Mutating a minibinder against a Pseudomonas antibiotic biosynthesis monooxygenase

The target is an antibiotic biosynthesis monooxygenase from Pseudomonas.

Target sequence: MPQSSAVSHLVFARARKGQSEKLGARLLALIEPSRNASGCLSFALVNAPQDPDLWLISGSWASEDEMNNWLDAPHVQIFSEIVQTCMVSSLDFQTFATEQEAQAKALQMLRTI

Starting binder sequence: MSVEERFEEIEMEVLGFDSEEEEREFAEENRSKLEELYEEIKESGDKKLLFDYLSFLAELRAQL

Predicted structure:
């Protein structure tokens, strides 16, 4: 059985003091280009309900190759920008073989676990 | 030598620090070196290495 498996990722970005609104606005610019990219199954930006400084990007892709193509796109430079301009105090990118694993990690990090 | 080895050397230096002030001083004193390594990692095309380095930079600069 051929096996191009879907993959999921999470990006956790924690804003520095006073930077959360600016960070969210910058990350929002990723949404439409990413949702329109080949292979994108879902792509969303969430601000943690109980932690206004924590932002989560979740994405799911039809294949690892398509996620890697997205990582090569120019708009992904936003991640370098938010670090280099000191908008964030942490940035963490994690990949998962299944959406269930990604969802479990997201719930843990958003305080619900 | 390689970008991976240079990143590891920097991580080992920072790991040896006992205080946030030492980390801040390192980040300020080595700003050009850290920026040069970022560009070389970006040009390497290794996405996992790039995000590992960005994570490191974000936490290091959180001391500033």
């Amino acid at each position: 059985m051929p096996q191009s498996s879907a993959v999921s990722h999470l990006v956790f970005a924690r804003a520095r003091k006073g930077q959360s609104e600016k960070l969210g606005a910058r990350l929002l610019a990723l949404i439409e280009p990413s949702r329109n990219a080949s292979g994108c199954l879902s792509f969303a930006l969430v601000n943690a309900p109980q932690d206004p400084d924590l932002w989560l990007i979740s994405g799911s892709w039809a294949s690892e190759d398509e996620m890697n193509n997205w990582l090569d796109a120019p708009h992904v430079q936003i991640f370098s920008e938010i670090v280099q301009t000191c908008m964030v105090s942490s940035l963490d990118f994690q990949t998962f073989a299944t959406e269930q694993e990604a969802q479990a990690k997201a719930l843990q990090m958003l305080r619900t676990i | 030598m390689s970008v991976e080895e240079r990143f590891e050397e920097i991580e080992m230096e920072v790991l040896g620090f006992d205080s946030e002030e030492e980390e801040r001083e390192f980040a300020e004193e080595n700003r050009s070196k850290l920026e040069e390594l970022y560009e070389e990692i970006k040009e390497s095309g290794d996405k996992k290495l790039l995000f590992d380095y960005l994570s490191f930079l974000a936490e290091l600069r959180a001391q500033l």

All structures and changes in binding described here come from computation, not experiment.

Trial 1 gives the binder tyrosine in place of Phe51 and valine in place of Leu57, both in its third helix. Phe51 rests against the target's Leu71, Phe79 and Phe93, while Leu57 only grazes target Val83. The variant is predicted to bind worse, so the starting design remains the running best. No reliable bound structure emerges. The added hydroxyl may sit awkwardly at the tip of a rigid ring, or valine may weaken the helix, but the two effects cannot be separated.

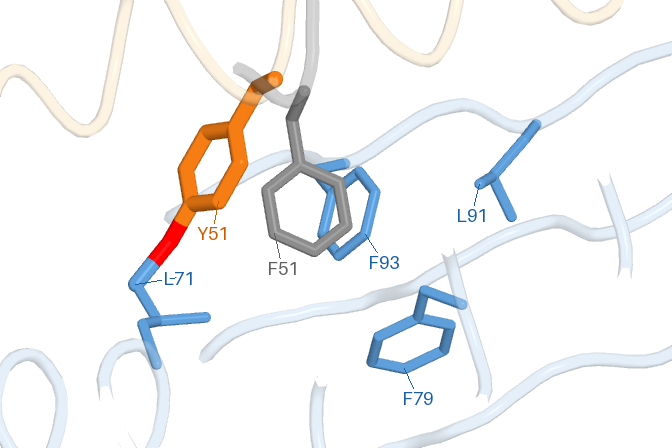
Tyrosine in place of Phe51, with the old side chain gray, the new one orange, and target Leu71, Phe79, Leu91 and Phe93 blue. Dashes in these pictures mark polar contacts in a single prediction; the discussion ignores those that don't recur across predictions.

Trial 2 puts threonine in place of Phe51 and glycine in place of Leu54. One turn along from Phe51, Leu54 nestles among the target's Phe79, Ser80, Val83 and Leu91. This pair is predicted to be strongly deleterious and is dropped. The binder cannot be placed with confidence, but glycine probably leaves a hydrophobic patch uncovered and loosens the helix. Threonine's share is unknown.

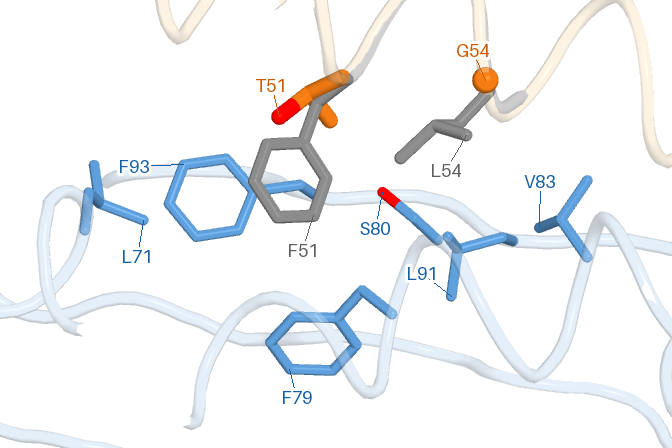
Glycine in place of Leu54 and threonine in place of Phe51, overlaid on the earlier pose near target Leu71, Phe79, Val83 and Phe93.

Trial 3 tries glutamine in place of Tyr38, in the second helix, and leucine in place of Lys47, in the third. Tyr38 leans on target Ser80 and hydrogen bonds to it. Lys47 lies against target Leu71 and forms a salt bridge with Asp72. Predicted binding is worse, and neither mutation is kept. The new arrangement is uncertain, though leucine cannot form a salt bridge, which is one plausible cost.

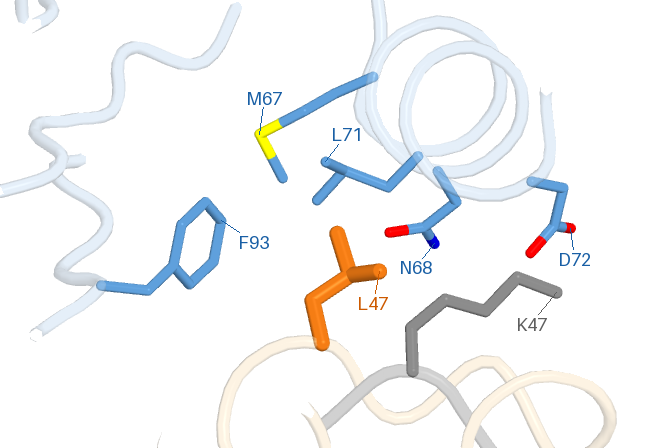
Leucine in place of Lys47, near target Asn68, Leu71 and Asp72.

Trial 4 has a single mutation, methionine in place of Leu54, the residue that meets target Phe79, Ser80, Val83 and Leu91. It is predicted to be deleterious, so leucine stays. Methionine holds on to Phe79 and Ser80 but loses Val83 and Leu91. Hydrophobicity alone seems insufficient here, with branched leucine covering the patch better than a flexible, unbranched chain.

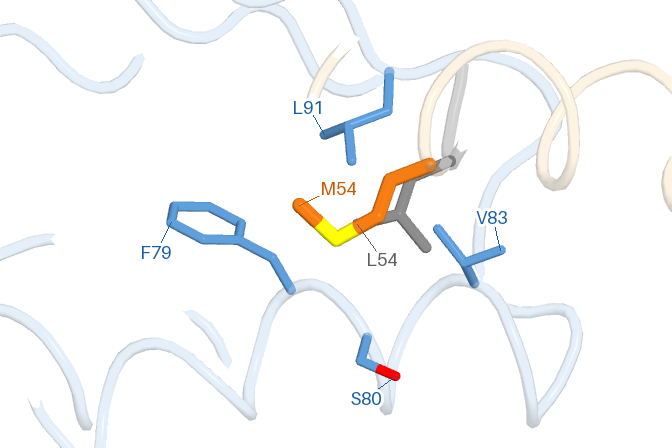
Methionine in place of Leu54, with target Phe79, Ser80, Val83 and Leu91.

Trial 5 introduces tryptophan in place of Ser55, a third-helix residue that hydrogen bonds to the backbone of target Leu91. The design is predicted to bind far worse and is discarded. There is no dependable model of the complex. Serine lies close to a target strand, so a bulky indole probably both removes the hydrogen bond and holds the helix away.

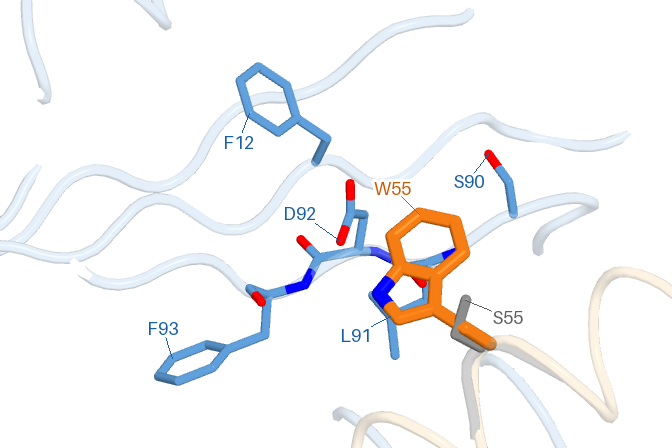
Tryptophan in place of Ser55, overlaid on the earlier pose beside target Ser90, Leu91, Asp92 and Phe93.

Trial 6 uses glycine in place of Ala58, whose methyl group points from the third helix toward target Val83 and Ser90. Predicted binding falls sharply, and alanine is retained. No clear binding mode is found. The methyl likely fills a small space between the target's helix and strand, and glycine also makes the binder's helix more costly to form.

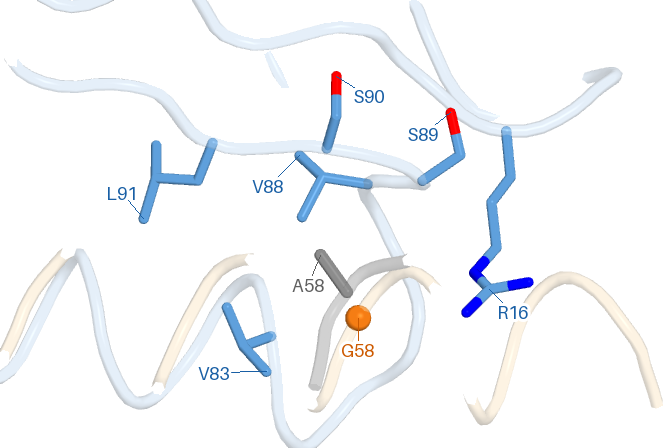
Glycine in place of Ala58, near target Val83, Ser89 and Ser90.

Trial 7 places threonine in place of Tyr38, the second-helix residue that touches and hydrogen bonds to target Ser80. The mutation is predicted to be beneficial, and this design becomes the running best. Thr38 only brushes target Ser80 and Gln84. However, binder Lys42 now hydrogen bonds to target Gln77 and Ser80, and binder Leu57 settles against target Val83. Removing the large ring may let neighboring residues approach more comfortably.

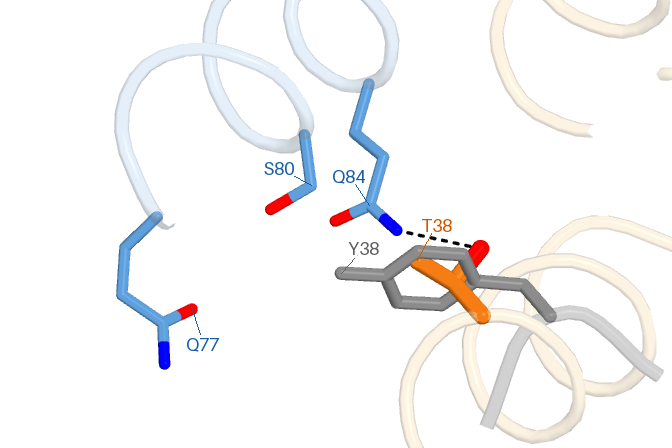
Threonine in place of Tyr38, with target Gln77, Ser80 and Gln84.

Trial 8 combines glutamate in place of Leu57 with aspartate in place of Ala58. Both old residues lie against target Val83, and Ala58 also meets Ser90. The variant is predicted to bind much worse than the running best and is set aside. Its contacts cannot be read with confidence. Burying carboxylates against valine would strip them of water without supplying a partner charge, a likely source of the penalty.

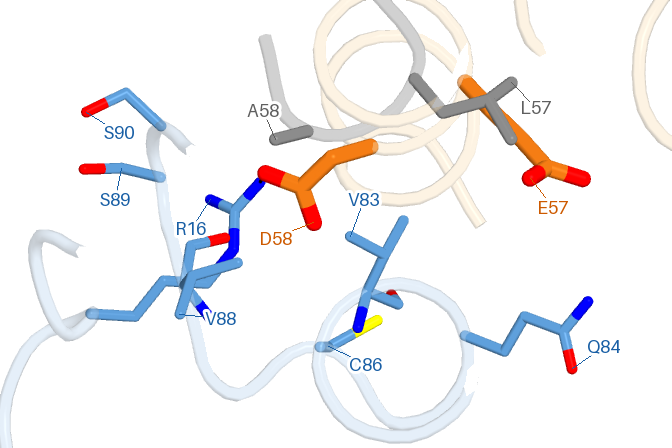
Aspartate in place of Ala58 and glutamate in place of Leu57, near target Arg16, Val83, Gln84 and Ser90.

Trial 9 returns to glycine in place of Ala58, now with Thr38 present and the alanine still touching target Val83 and Ser90. Again it is predicted to be highly deleterious and is rejected, with no trustworthy pose. The repeat suggests that the alanine matters whether position 38 holds tyrosine or threonine.

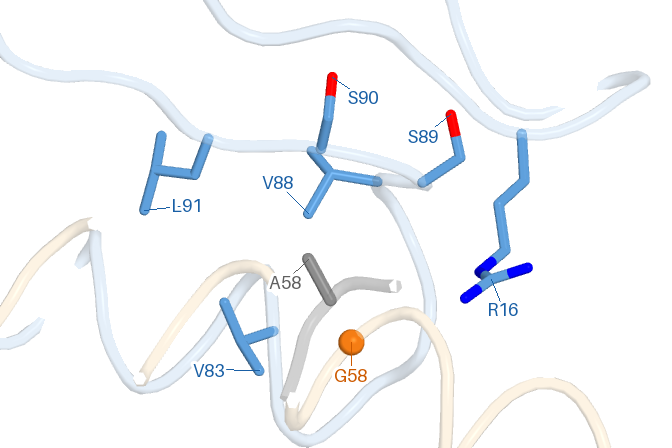
Glycine in place of Ala58, with target Arg16, Val83, Ser90 and Leu91 nearby.

Trial 10 changes the second helix, with histidine in place of Arg31 and serine in place of Glu35. Arg31 just reaches target Gln84, while Glu35 rests against it. The pair is predicted to be neutral, leaving the running best unchanged. Both new residues make only glancing contact with Gln84, so the packing of Glu35 appears to contribute little in this design.

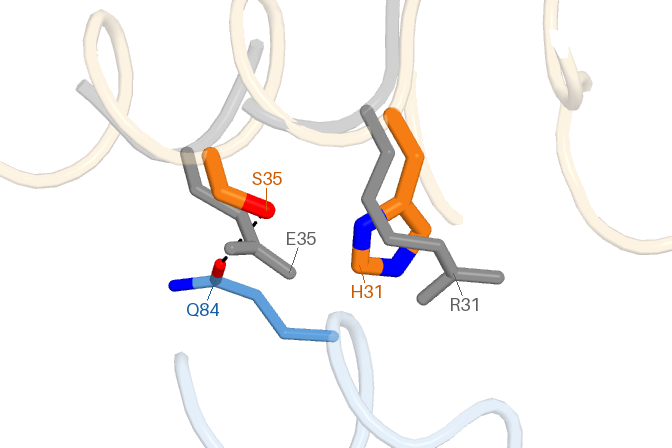
Serine in place of Glu35 and histidine in place of Arg31, beside target Gln84.

Trial 11 restores tyrosine in place of Thr38 and adds leucine in place of Phe51. Thr38 skims target Ser80 and Gln84, and Phe51 contacts target Leu71, Phe79 and Phe93. This design is predicted to bind worse and is not adopted. Tyr38 recovers its bond to Ser80, but binder Lys42 loses its bonds to Gln77 and Ser80. Leu51 misses Phe79, and binder Leu54 leaves target Leu91. Undoing trial 7 could explain the decline, so this says little about Leu51 itself.

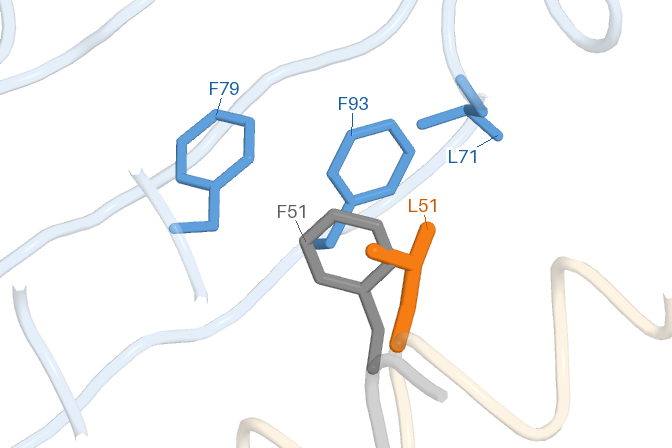
Leucine in place of Phe51, with target Leu71, Phe79 and Phe93.

Trial 12 puts methionine in place of Leu64, the binder's C-terminal residue, whose backbone hydrogen bonds to target Arg16. Predicted binding is about the same, and leucine stays. Met64 keeps only a faint contact with Arg16. A hydrogen bond at a presumably mobile chain end may be worth little.

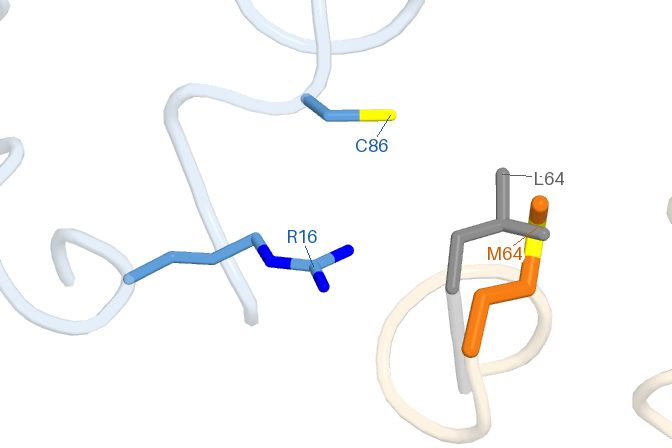
Methionine in place of Leu64, near target Arg16 and Cys86.

Trial 13 brings leucine in place of Thr38 and tryptophan in place of Leu50. Thr38 lightly touches target Ser80 and Gln84, while Leu50, in the third helix, has no consistent target contact. The result is predicted to bind better, and both mutations join the running best. Leu38 rests on Gln84, and Trp50 reaches target Val76. Binder Lys42 trades its bonds to target Gln77 and Ser80 for one to the backbone of Leu71. Added nonpolar packing is the likely benefit, though neither mutation can be credited alone.

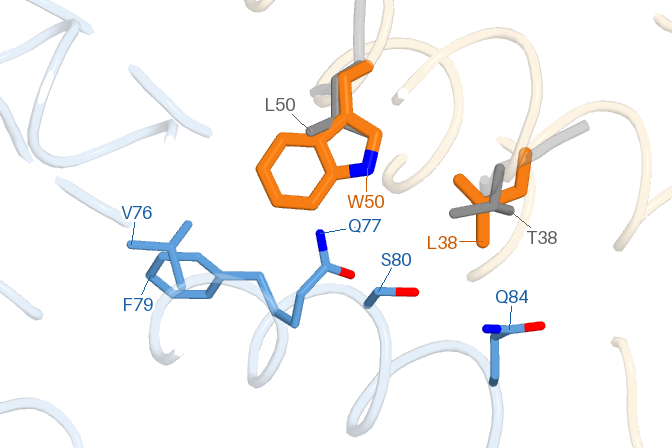
Tryptophan in place of Leu50 and leucine in place of Thr38, with target Val76, Phe79, Ser80 and Gln84.

Trial 14 tests proline in place of Lys42, in the second helix, and threonine in place of Leu57. Lys42 bonds to the backbone of target Leu71, and Leu57 at this stage only grazes target Val83. The combination is predicted to be strongly deleterious and is dropped. Pro42 scarcely reaches target Gln77, Thr57 sits against Val83, and binder Phe51 loses a contact with target Leu91. Proline is the likelier cause, since it removes the lysine's hydrogen bond and tends to distort helices.

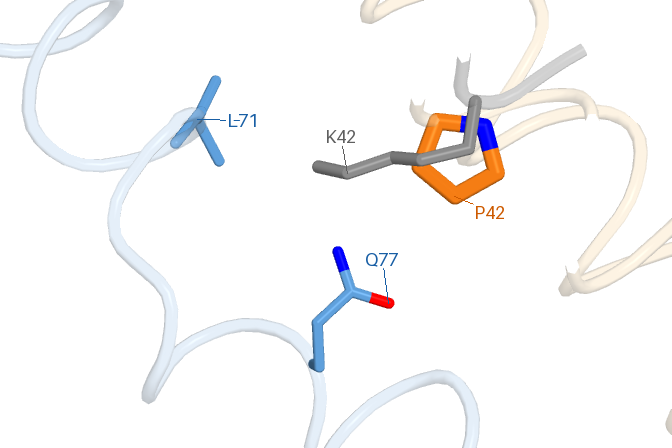
Proline in place of Lys42, near target Leu71 and Gln77.

Trial 15 has proline in place of Leu57 and alanine in place of Glu59. These third-helix residues make marginal contact with target Val83 and Ser89, respectively. Binding is predicted to be far worse, so the running best stands. No convincing complex is modelled. With so little direct contact to lose, the probable explanation is that proline disrupts the helix carrying most of the interface.

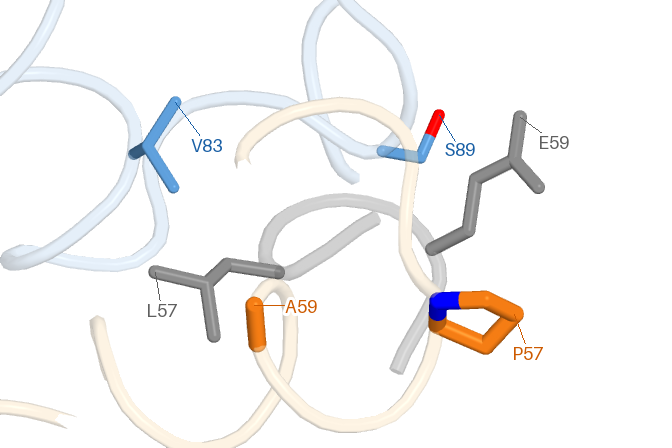
Proline in place of Leu57 and alanine in place of Glu59, overlaid on the earlier pose with target Val83 and Ser89.

Trial 16 tries lysine in place of Gln63, at the end of the third helix and without lasting target contact. The mutation is predicted to be neutral and is not carried forward. Lysine does not engage the target either, and presumably just faces solvent.

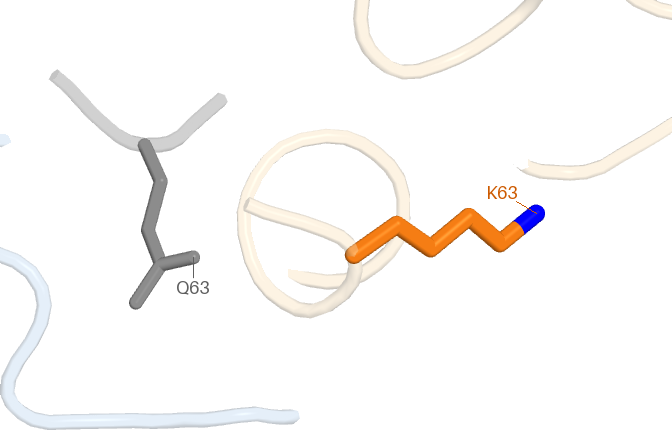
Lysine in place of Gln63, with the old binder overlaid on the new pose and no target residue near enough to draw.

Trial 17 introduces glutamine in place of Phe51, which currently contacts target Leu71, Phe79, Leu91 and Phe93. The variant is predicted to bind better and becomes the running best. Gln51 retains only Phe93. Binder Leu54 shifts from target Leu91 to Phe93, and binder Arg61 gains packing against target Gln84. These contacts do not clearly explain the gain, although a slimmer, flexible side chain may let the helix settle differently. The earlier paired trials at position 51 therefore should not be read as a need for phenylalanine.

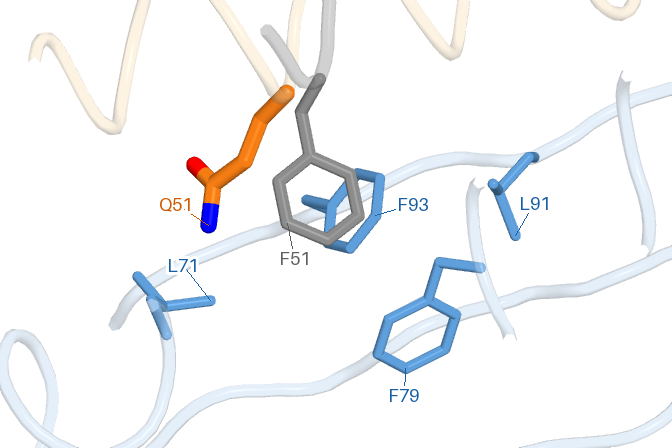
Glutamine in place of Phe51, with target Leu71, Phe79, Leu91 and Phe93.

Trial 18 pairs valine in place of Leu54 with tyrosine in place of Leu64. Leu54 is seated on target Phe79, Ser80, Val83 and Phe93, and the Leu64 backbone bonds to target Arg16. This design is predicted to bind much worse and is discarded. Val54 only skims its patch, and Tyr64 brushes target Arg16 and Cys86. Binder Trp50 gains contact with Phe93, but binder Arg61 loses a hydrogen bond to the Val83 backbone. Since position 64 tolerates methionine, the likelier problem is that valine is too short for position 54.

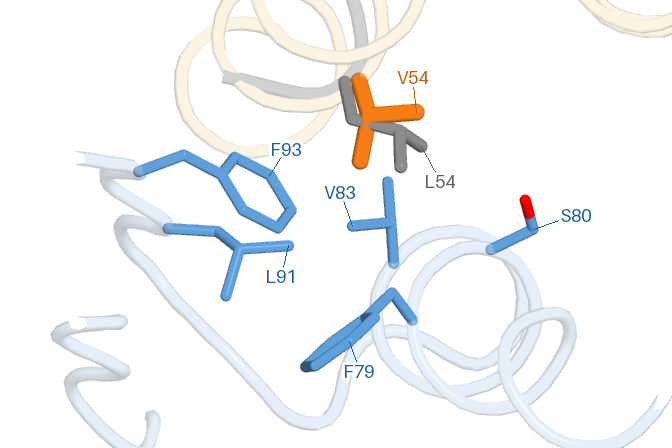
Valine in place of Leu54, with target Phe79, Ser80, Val83, Leu91 and Phe93.

Trial 19 puts glutamate in place of Asp18, a loop residue with no regular target contact, and tyrosine in place of Arg61, in the third helix. Arg61 lies against target Val83, Gln84 and Cys86, hydrogen bonds to the backbone at Val83 and Gln84, and bonds through its own backbone to target Arg16. The pair is predicted to be beneficial, and both are kept. Tyr61 preserves the packing and the Arg16 bond but gives up the other hydrogen bonds. Binder Arg31 now bonds to the Gln84 backbone, while binder Gln51 bonds to target His9 and touches Leu71. Glu18 still makes no steady contact, so a good fit of the tyrosine ring is the more plausible cause, though it is not tested alone.

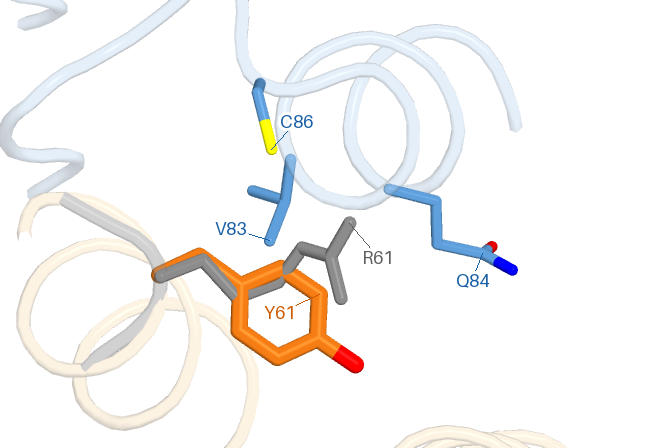
Tyrosine in place of Arg61, with target Val83, Gln84 and Cys86.

The design from trial 19 is the overall best. It carries Glu18, Leu38, Trp50, Gln51 and Tyr61, has a confidently modelled interface, and is predicted to bind far better than the starting design.

Final binder sequence: MSVEERFEEIEMEVLGFESEEEEREFAEENRSKLEELLEEIKESGDKKLWQDYLSFLAELYAQL

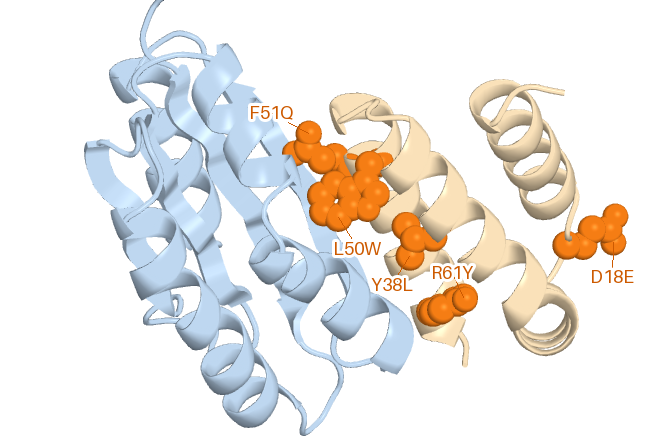
The whole final complex, with the target pale blue, the binder pale orange, and side chains that differ from the start as orange spheres.

For this target, the predictions favor an intact helix laid across the hydrophobic surface around target Phe79, Val83 and Phe93 and along the strand containing Ser90 and Leu91. Binder positions 54, 55 and 58 appear to form its core. Position 54 favors leucine over methionine and, judging from paired mutations, over valine or glycine. Position 55 suits a small serine that bonds to the target backbone, and position 58 suits alanine.

Around that core, the predictions favor tryptophan at binder position 50, covering target Val76 and Phe79, together with leucine at 38, where threonine also does better than tyrosine. Glutamine is preferred to phenylalanine at 51, and tyrosine at 61 belongs to a favorable pair. The best design also keeps Lys47 paired with target Asp72 and Lys42 bonded to the target backbone, while the single mutations at binder positions 63 and 64 make little predicted difference. The models argue against bulk at 55, glycine at 58, acidic residues facing target Val83, and proline within either contacting helix.